Side-chain swaps in an antibody Fv modelled against thioredoxin

The target was thioredoxin from the Terrabacteria group.

Target sequence: MATLSNVTDSTFESEVLGAQGAVLVDFWAEWCVPCKMLAPVLERVAGELGDQVTIVKLDVQANPETPTRLGVLNLPTMILFRAGQELKRFGGAMPAGKLKQQLLETLA

Starting Fv, numbered sequentially along each chain: VH: QVQLVQSGAEVKKPGASVKVSCKASGYTFTYSNINWVRQAPGQGLEWMGLINPYRGTANYAQKLQGRVTMTTDTSTSTAYMELRSLRSDDTAVYYCARDLLFQGFDYWGQGTLVTVSS VL: DIQMTQSPSSLSASVGDRVTITCKASQNVHEAVGWYQQKPGKAPKRLIYSASKLHSGVPSRFSGSGSGTEFTLTISNLQPEDFATYYCQQLLSIPYTFGQGTKLEIK

Structure prediction before any mutation:
């Protein structure tokens, strides 16, 4: 099962906005039970999609600037980026099959 | 070092408007939301809304929707709250506060008393 | 909207006492709860964030606990400067509602 990388306020521009491919960013916090339930879903989807999408995590407790700038007001929130542009955002936990389908449809 | 400094007290008549300012210093203004909270004499704290200085977008308490406008001027690191069609029950101390997204309001302005009297 | 109900509304205690203030959320707010201290004529001051974490510079005699819908603020070894009004706040979703407050008075 793939281990998801972390991004921070200081690395977001280079690792997400400047990435060569599509990047899904998972905004989470340690106290957020649905965020923790989403983690294994993200690891499964990352393994299944491979190079089609990079999935990374951002801890909003340690990194409040990026989620504020992006207008994130609810957790969990996931935002899909490509070529420095937000393509879609997803709220709440969901099953791996649904997330995979939505990501592939958005990237098509 | 973070500091929020608000404009001075105001006395208004019913039906008028008031605009309270909140000047931020000691941090990057666009990295945090600014919330507005009021407190009527002898009463508790009431959340009024927030403004996102980076995006320029605001969210208001439903009770105040249509009467309140929150804005920012990023060139002066200043947030503004305007309350229109004032009523006597709008008499309160108005606070601005910096929001650390899900972690609460870590710094508050000193408060601005707005008195609405006929 | 998520309602926050504090109890008690007021409380009398002596220096050295241990006091507990309770806050109940109308819905699950996980640990997204803050606690604030307010003295007369002053702005509120954040004490606790994320239900149990102390804001920098807050004495360790303050502690917070709880998750879901029930939260407590505990002040051990009460000091003269702790006589104030205390508010809880849910921070999970807007509107960021406060409890009605608890006035802690010297006995």

All structures and changes in binding described here were computed, not measured.

1. With VH F102P and VL Y96F, the binder was predicted to hold the target about as firmly as before. VH Phe102, in CDR-H3, had rested against target Trp31, Val60, Leu73, Asn74 and Leu75, whereas proline only grazed Val60. VL position 96 lost its faint contact with target Leu73. Contacts also shifted elsewhere: VH Arg55 exchanged its hold on target Arg69 for a salt bridge to Glu86, and VH Asn52 gained a hydrogen bond to the Arg69 backbone. These shifts may have offset the loss of the ring, but neither swap was kept.

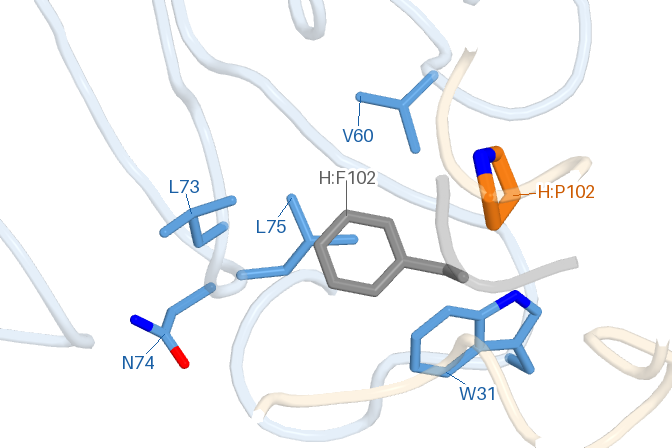
VH F102P beside target Trp31, Val60, Leu73, Asn74 and Leu75, with the old side chain in gray, the new one in orange and target residues in blue. Here and below, any dashes link polar atoms that lie close in one sampled model; the text goes by what most predictions agree on, which may be fewer bonds.

2. In this binder, VH F102V with VL S93D sharply reduced predicted binding. The variant could not be placed on the target with confidence, so its contacts were unknown. Valine may have fitted the Phe102 site poorly, or aspartate may have been unwelcome where VL Ser93 had brushed target Asn74. Since proline had been tolerated at VH 102, loss of the aromatic ring alone was an unlikely explanation. The parent sequence was retained.

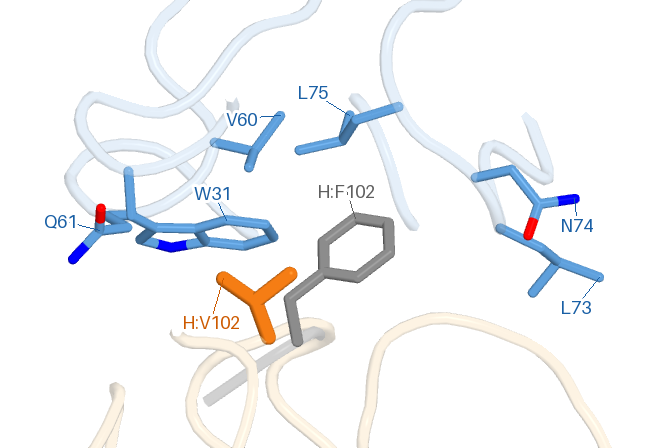
VH F102V with target Trp31, Val60, Gln61, Leu73, Asn74 and Leu75.

3. Once VL H30F and E31I were in the sequence, predicted affinity was higher. Both CDR-L1 positions lay against target Trp31 before and after, although VL Phe30 gave up the histidine's contact with target Pro34. Replacing a polar and a charged side chain with nonpolar ones plausibly gave the tryptophan ring a better-matched cover, but their separate contributions were not resolved. VH Leu100 also gained contact with target Pro64, and VH Asn52 and Arg55 changed partners as in the first variant. This variant became the parent sequence.

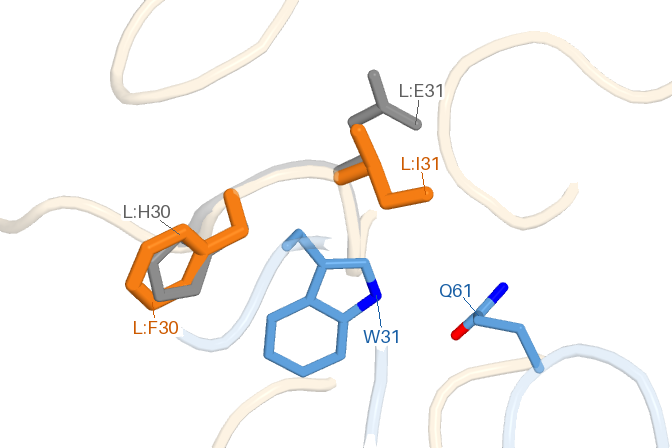
VL H30F and E31I near target Trp31 and Gln61, with the old binder laid onto the new pose.

4. With VH S32G and N33D, the modelled binder held the target about as firmly as the parent sequence did. In CDR-H1, glycine at position 32 remained at the fringe of target Thr68, as serine had been, while aspartate at 33 sat closer against that threonine than asparagine had. The added charge found no salt-bridge partner on the target, which may explain why closer contact brought no benefit. The swaps were dropped.

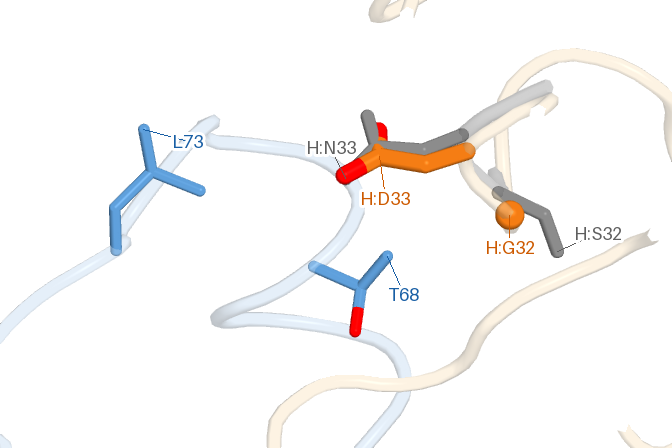
VH N33D and S32G near target Thr68 and Leu73.

5. In this binder, VH L101G greatly reduced predicted binding. The CDR-H3 leucine had nestled against target Pro67, Val72 and Leu73 while its backbone formed a hydrogen bond to Thr68. Glycine kept only that bond. VH Leu100 also lost contact with target Glu65, and new contacts from VH Phe102 to target Leu73 and Asn74 did not compensate. Removing the side chain probably left this site unfilled and may have loosened the loop. The leucine stayed.

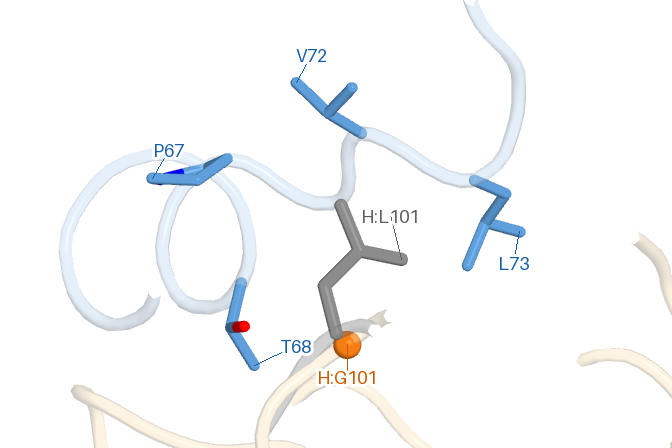
VH L101G with target Pro67, Thr68, Val72 and Leu73.

6. Once VL A32V was in the sequence, computed affinity rose. The alanine had made no consistent contact with the target in the parent sequence, whereas valine reached target Trp31. Its two extra methyl groups probably extended the nonpolar surface that VL Phe30 and Ile31 presented to the ring. As the only swap, it could be credited with the gain, and it was carried forward.

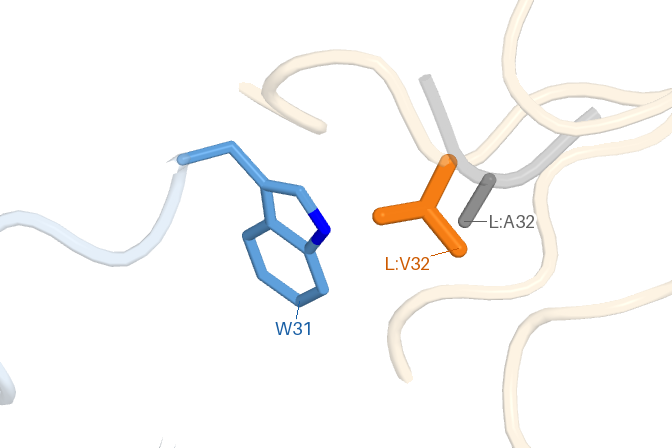
VL A32V beside target Trp31.

7. With VH N52I, the binder's predicted hold on the target was essentially unchanged. The CDR-H2 asparagine had formed hydrogen bonds to the backbone of target Thr68 and Arg69. Isoleucine could not make them, and only skimmed those residues and Gly71. Meanwhile VH Leu101 settled against target Thr68, and VH Phe102 against target Leu73 and Asn74. Either this packing balanced the loss, or the bonds had offered little advantage over bonds to water. The swap was not adopted.

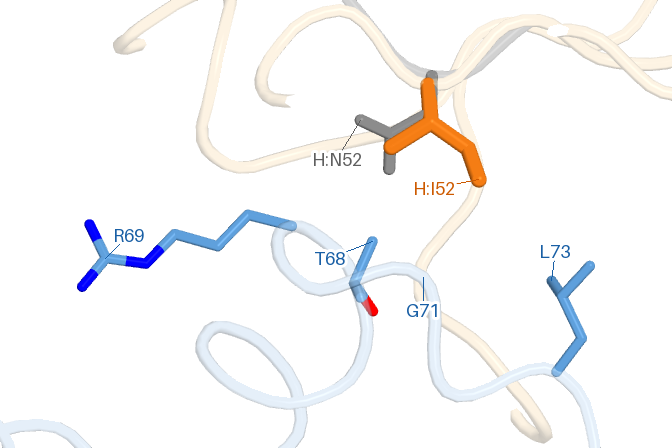
VH N52I with target Thr68, Arg69, Gly71 and Leu73.

8. In this binder, VH N33R with L101S did not appreciably alter predicted binding. Arginine lay against target Thr68 much as asparagine had. VH Ser101 lost the leucine's nonpolar contacts but kept the backbone bond, and added hydrogen bonds to target Thr68 and the Val72 backbone. Unlike glycine, serine could apparently trade packing for polar contacts, although the accompanying swap and a new bond from VH Arg55 to the target Leu70 backbone may have helped. The parent sequence remained in place.

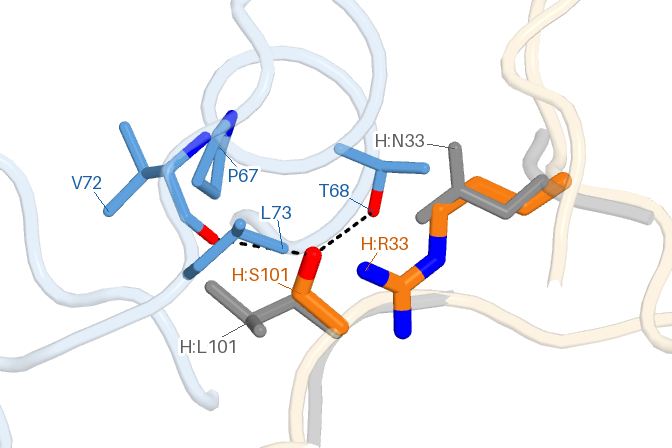
VH L101S and N33R with target Pro67, Thr68, Val72 and Leu73.

9. Once VH N59L and L101H were in the sequence, predicted affinity was lower. VH position 59 stayed at the edge of target Leu73. VH His101 retained contact with target Pro67 but lost Val72, Leu73 and the bond to Thr68. The salt bridge from VH Arg55 to target Glu86 also disappeared. The rigid, polar ring may have suited the site less well than leucine, though an effect of N59L could not be excluded. Both swaps were discarded.

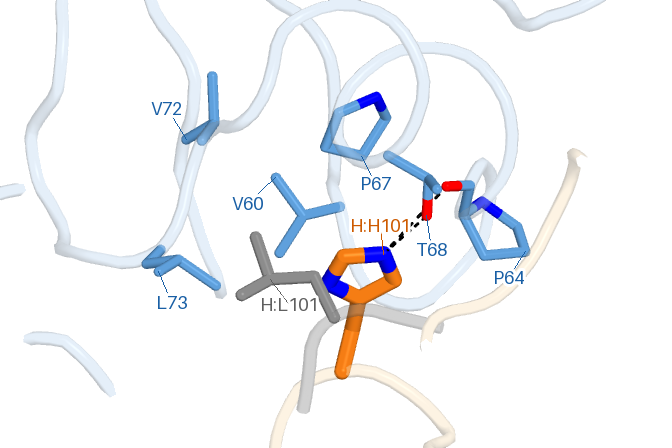
VH L101H with target Val60, Pro64, Pro67, Thr68, Val72 and Leu73.

10. With VH L101S and VL F30Y, the binder was expected to hold the target about as firmly as the parent sequence did. VH Ser101 again formed hydrogen bonds to target Thr68 and the Val72 backbone in place of the leucine's packing. VL Tyr30 preserved the aromatic contact with target Trp31 and also reached Val33. A neutral result alongside a different swap strengthened the inference that serine was a workable substitute at VH 101. Neither change was carried forward.

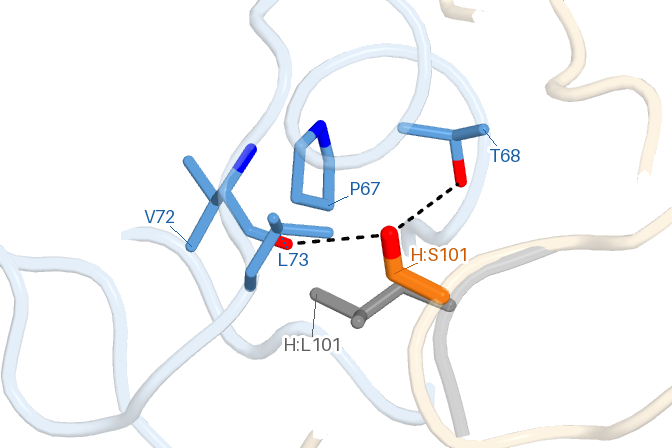
VH L101S with target Pro67, Thr68, Val72 and Leu73.

11. In this binder, VH L100N with VL I94S reduced modelled binding. VH Leu100 had lain across target Pro64, Glu65 and Thr68 on a helix, and VL Ile94 had just reached target Leu73. Neither polar replacement made a lasting contact. The bond from the VH Leu101 backbone to target Thr68 was lost too, as was the salt bridge from VH Arg55 to target Glu86. The leucine's more extensive contacts made L100N the likelier cause, but it was not tested alone. The parent sequence was kept.

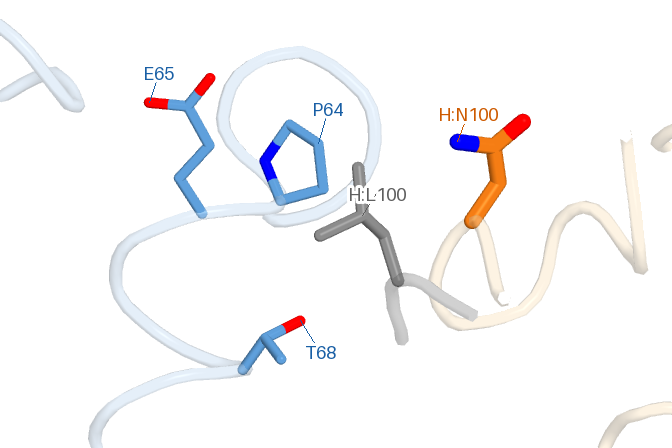
VH L100N with target Pro64, Glu65 and Thr68.

12. Once VL I94L was in the sequence, predicted affinity was about the same. Both isomers made only glancing contact with target Leu73 from CDR-L3. Moving the branch point of a nonpolar side chain evidently mattered little at this peripheral position, and isoleucine was retained.

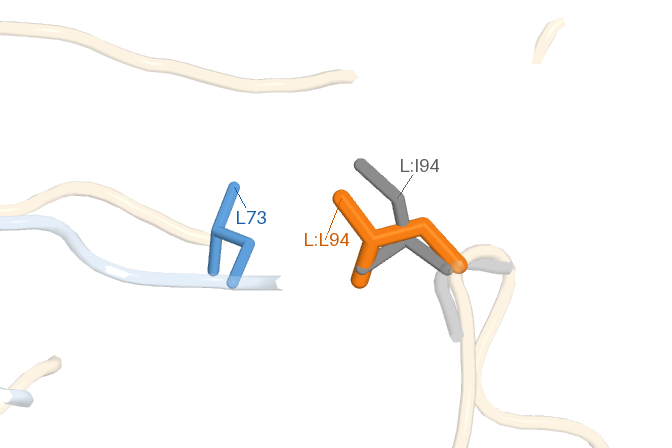
VL I94L near target Leu73.

13. With VH D99S and VL L91D, the binder was predicted to hold the target more firmly. VH position 99 remained marginal to target Thr68, and VL position 91 made no persistent target contact as either leucine or aspartate. The contacts therefore did not explain the gain. The pair removed a negative charge from CDR-H3 and added one to CDR-L3, which might have affected how the loops sat together. Both swaps entered the parent sequence.

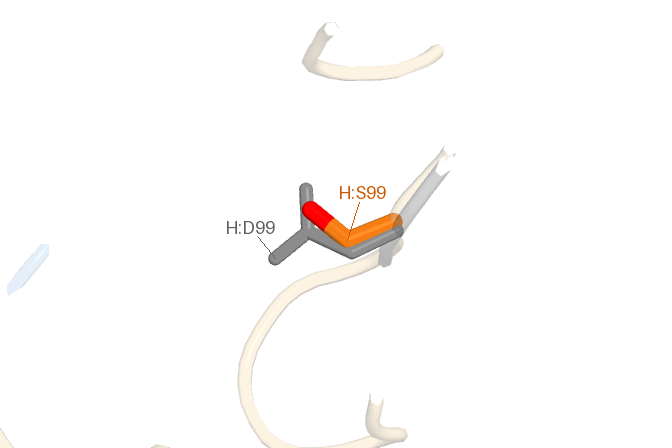
VH D99S, with no target residue close enough to be drawn.

14. In this binder, VH Y54K with L101H strongly reduced predicted binding. VH Lys54 still touched target Arg69, but put a positive charge beside it where there had been an aromatic ring. VH His101 contacted target Val60, Pro67, Thr68 and Val72, kept the backbone bond to Thr68, and added hydrogen bonds to the Val72 and Leu73 backbone. These richer contacts did not account for the decline. Charge repulsion at position 54, a cost of burying histidine, or both may have been responsible. The variant was set aside.

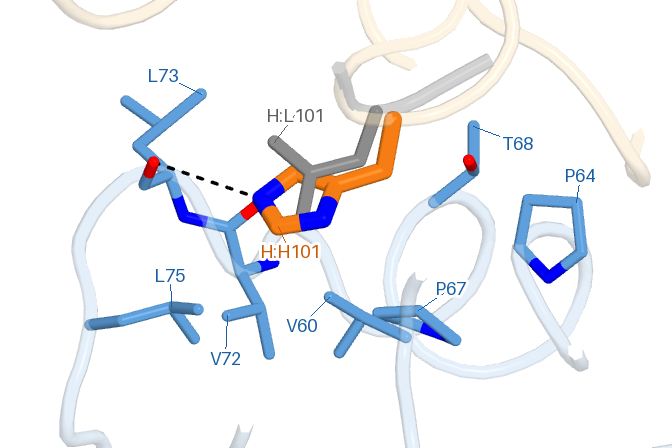
VH L101H with target Val60, Pro64, Pro67, Thr68, Val72, Leu73 and Leu75.

15. Once VH Y31D and N33S were in the sequence, computed affinity was largely unchanged. VH Asp31 replaced the tyrosine's packing on target Arg69 with a salt bridge, but also came close to the like-charged target Glu65, so attraction and repulsion may have cancelled. The shorter VH Ser33 made weaker contact with target Thr68 than asparagine had. The swaps were not kept.

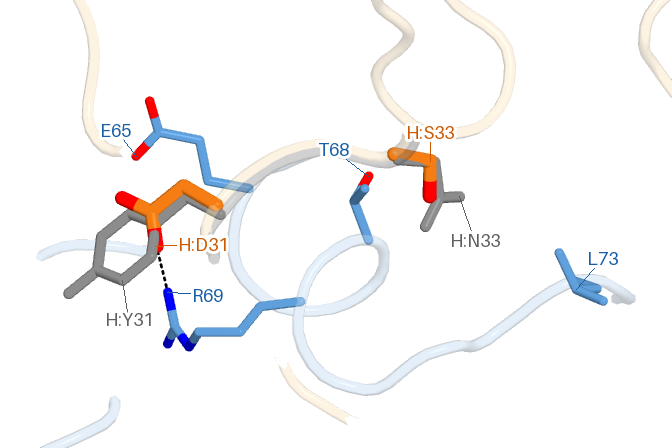
VH Y31D and N33S with target Glu65, Thr68, Arg69 and Leu73.

The best design overall was variant 13, carrying VH D99S and VL H30F, E31I, A32V and L91D. It was predicted to bind far better than the starting Fv, with a confidently modelled interface.

Final sequence: VH: QVQLVQSGAEVKKPGASVKVSCKASGYTFTYSNINWVRQAPGQGLEWMGLINPYRGTANYAQKLQGRVTMTTDTSTSTAYMELRSLRSDDTAVYYCARSLLFQGFDYWGQGTLVTVSS VL: DIQMTQSPSSLSASVGDRVTITCKASQNVFIVVGWYQQKPGKAPKRLIYSASKLHSGVPSRFSGSGSGTEFTLTISNLQPEDFATYYCQQDLSIPYTFGQGTKLEIK

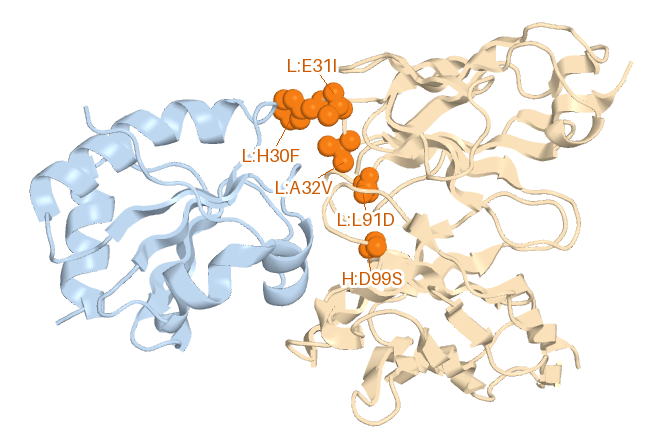
The final complex, with the target in pale blue, the binder in pale orange and side chains differing from the start as orange spheres.

The predictions favoured nonpolar cover for target Trp31, supplied by VL Phe30, Ile31, Val32 and Leu92 together with VH Phe102, whose ring appeared replaceable in one setting. They also favoured leucine at VH 100, across target Pro64, Glu65 and Thr68. VH 101 was best served by leucine against target Pro67, Val72 and Leu73, or by a serine forming hydrogen bonds there. VH Asp99 to serine with aspartate at VL 91 was favoured as a pair, for reasons the contacts did not reveal. Around this core, VH Tyr31 and Tyr54 flanked target Arg69, VH Arg55 paired with target Glu86, and VL Ser50 bonded to target Gln61, while VH 33 and 52 tolerated varied chemistry without gain. The clearest swap to avoid was glycine at VH 101. On the weaker evidence of paired swaps, the predictions also disfavoured histidine there, asparagine at VH 100, lysine at VH 54, and valine at VH 102 combined with aspartate at VL 93.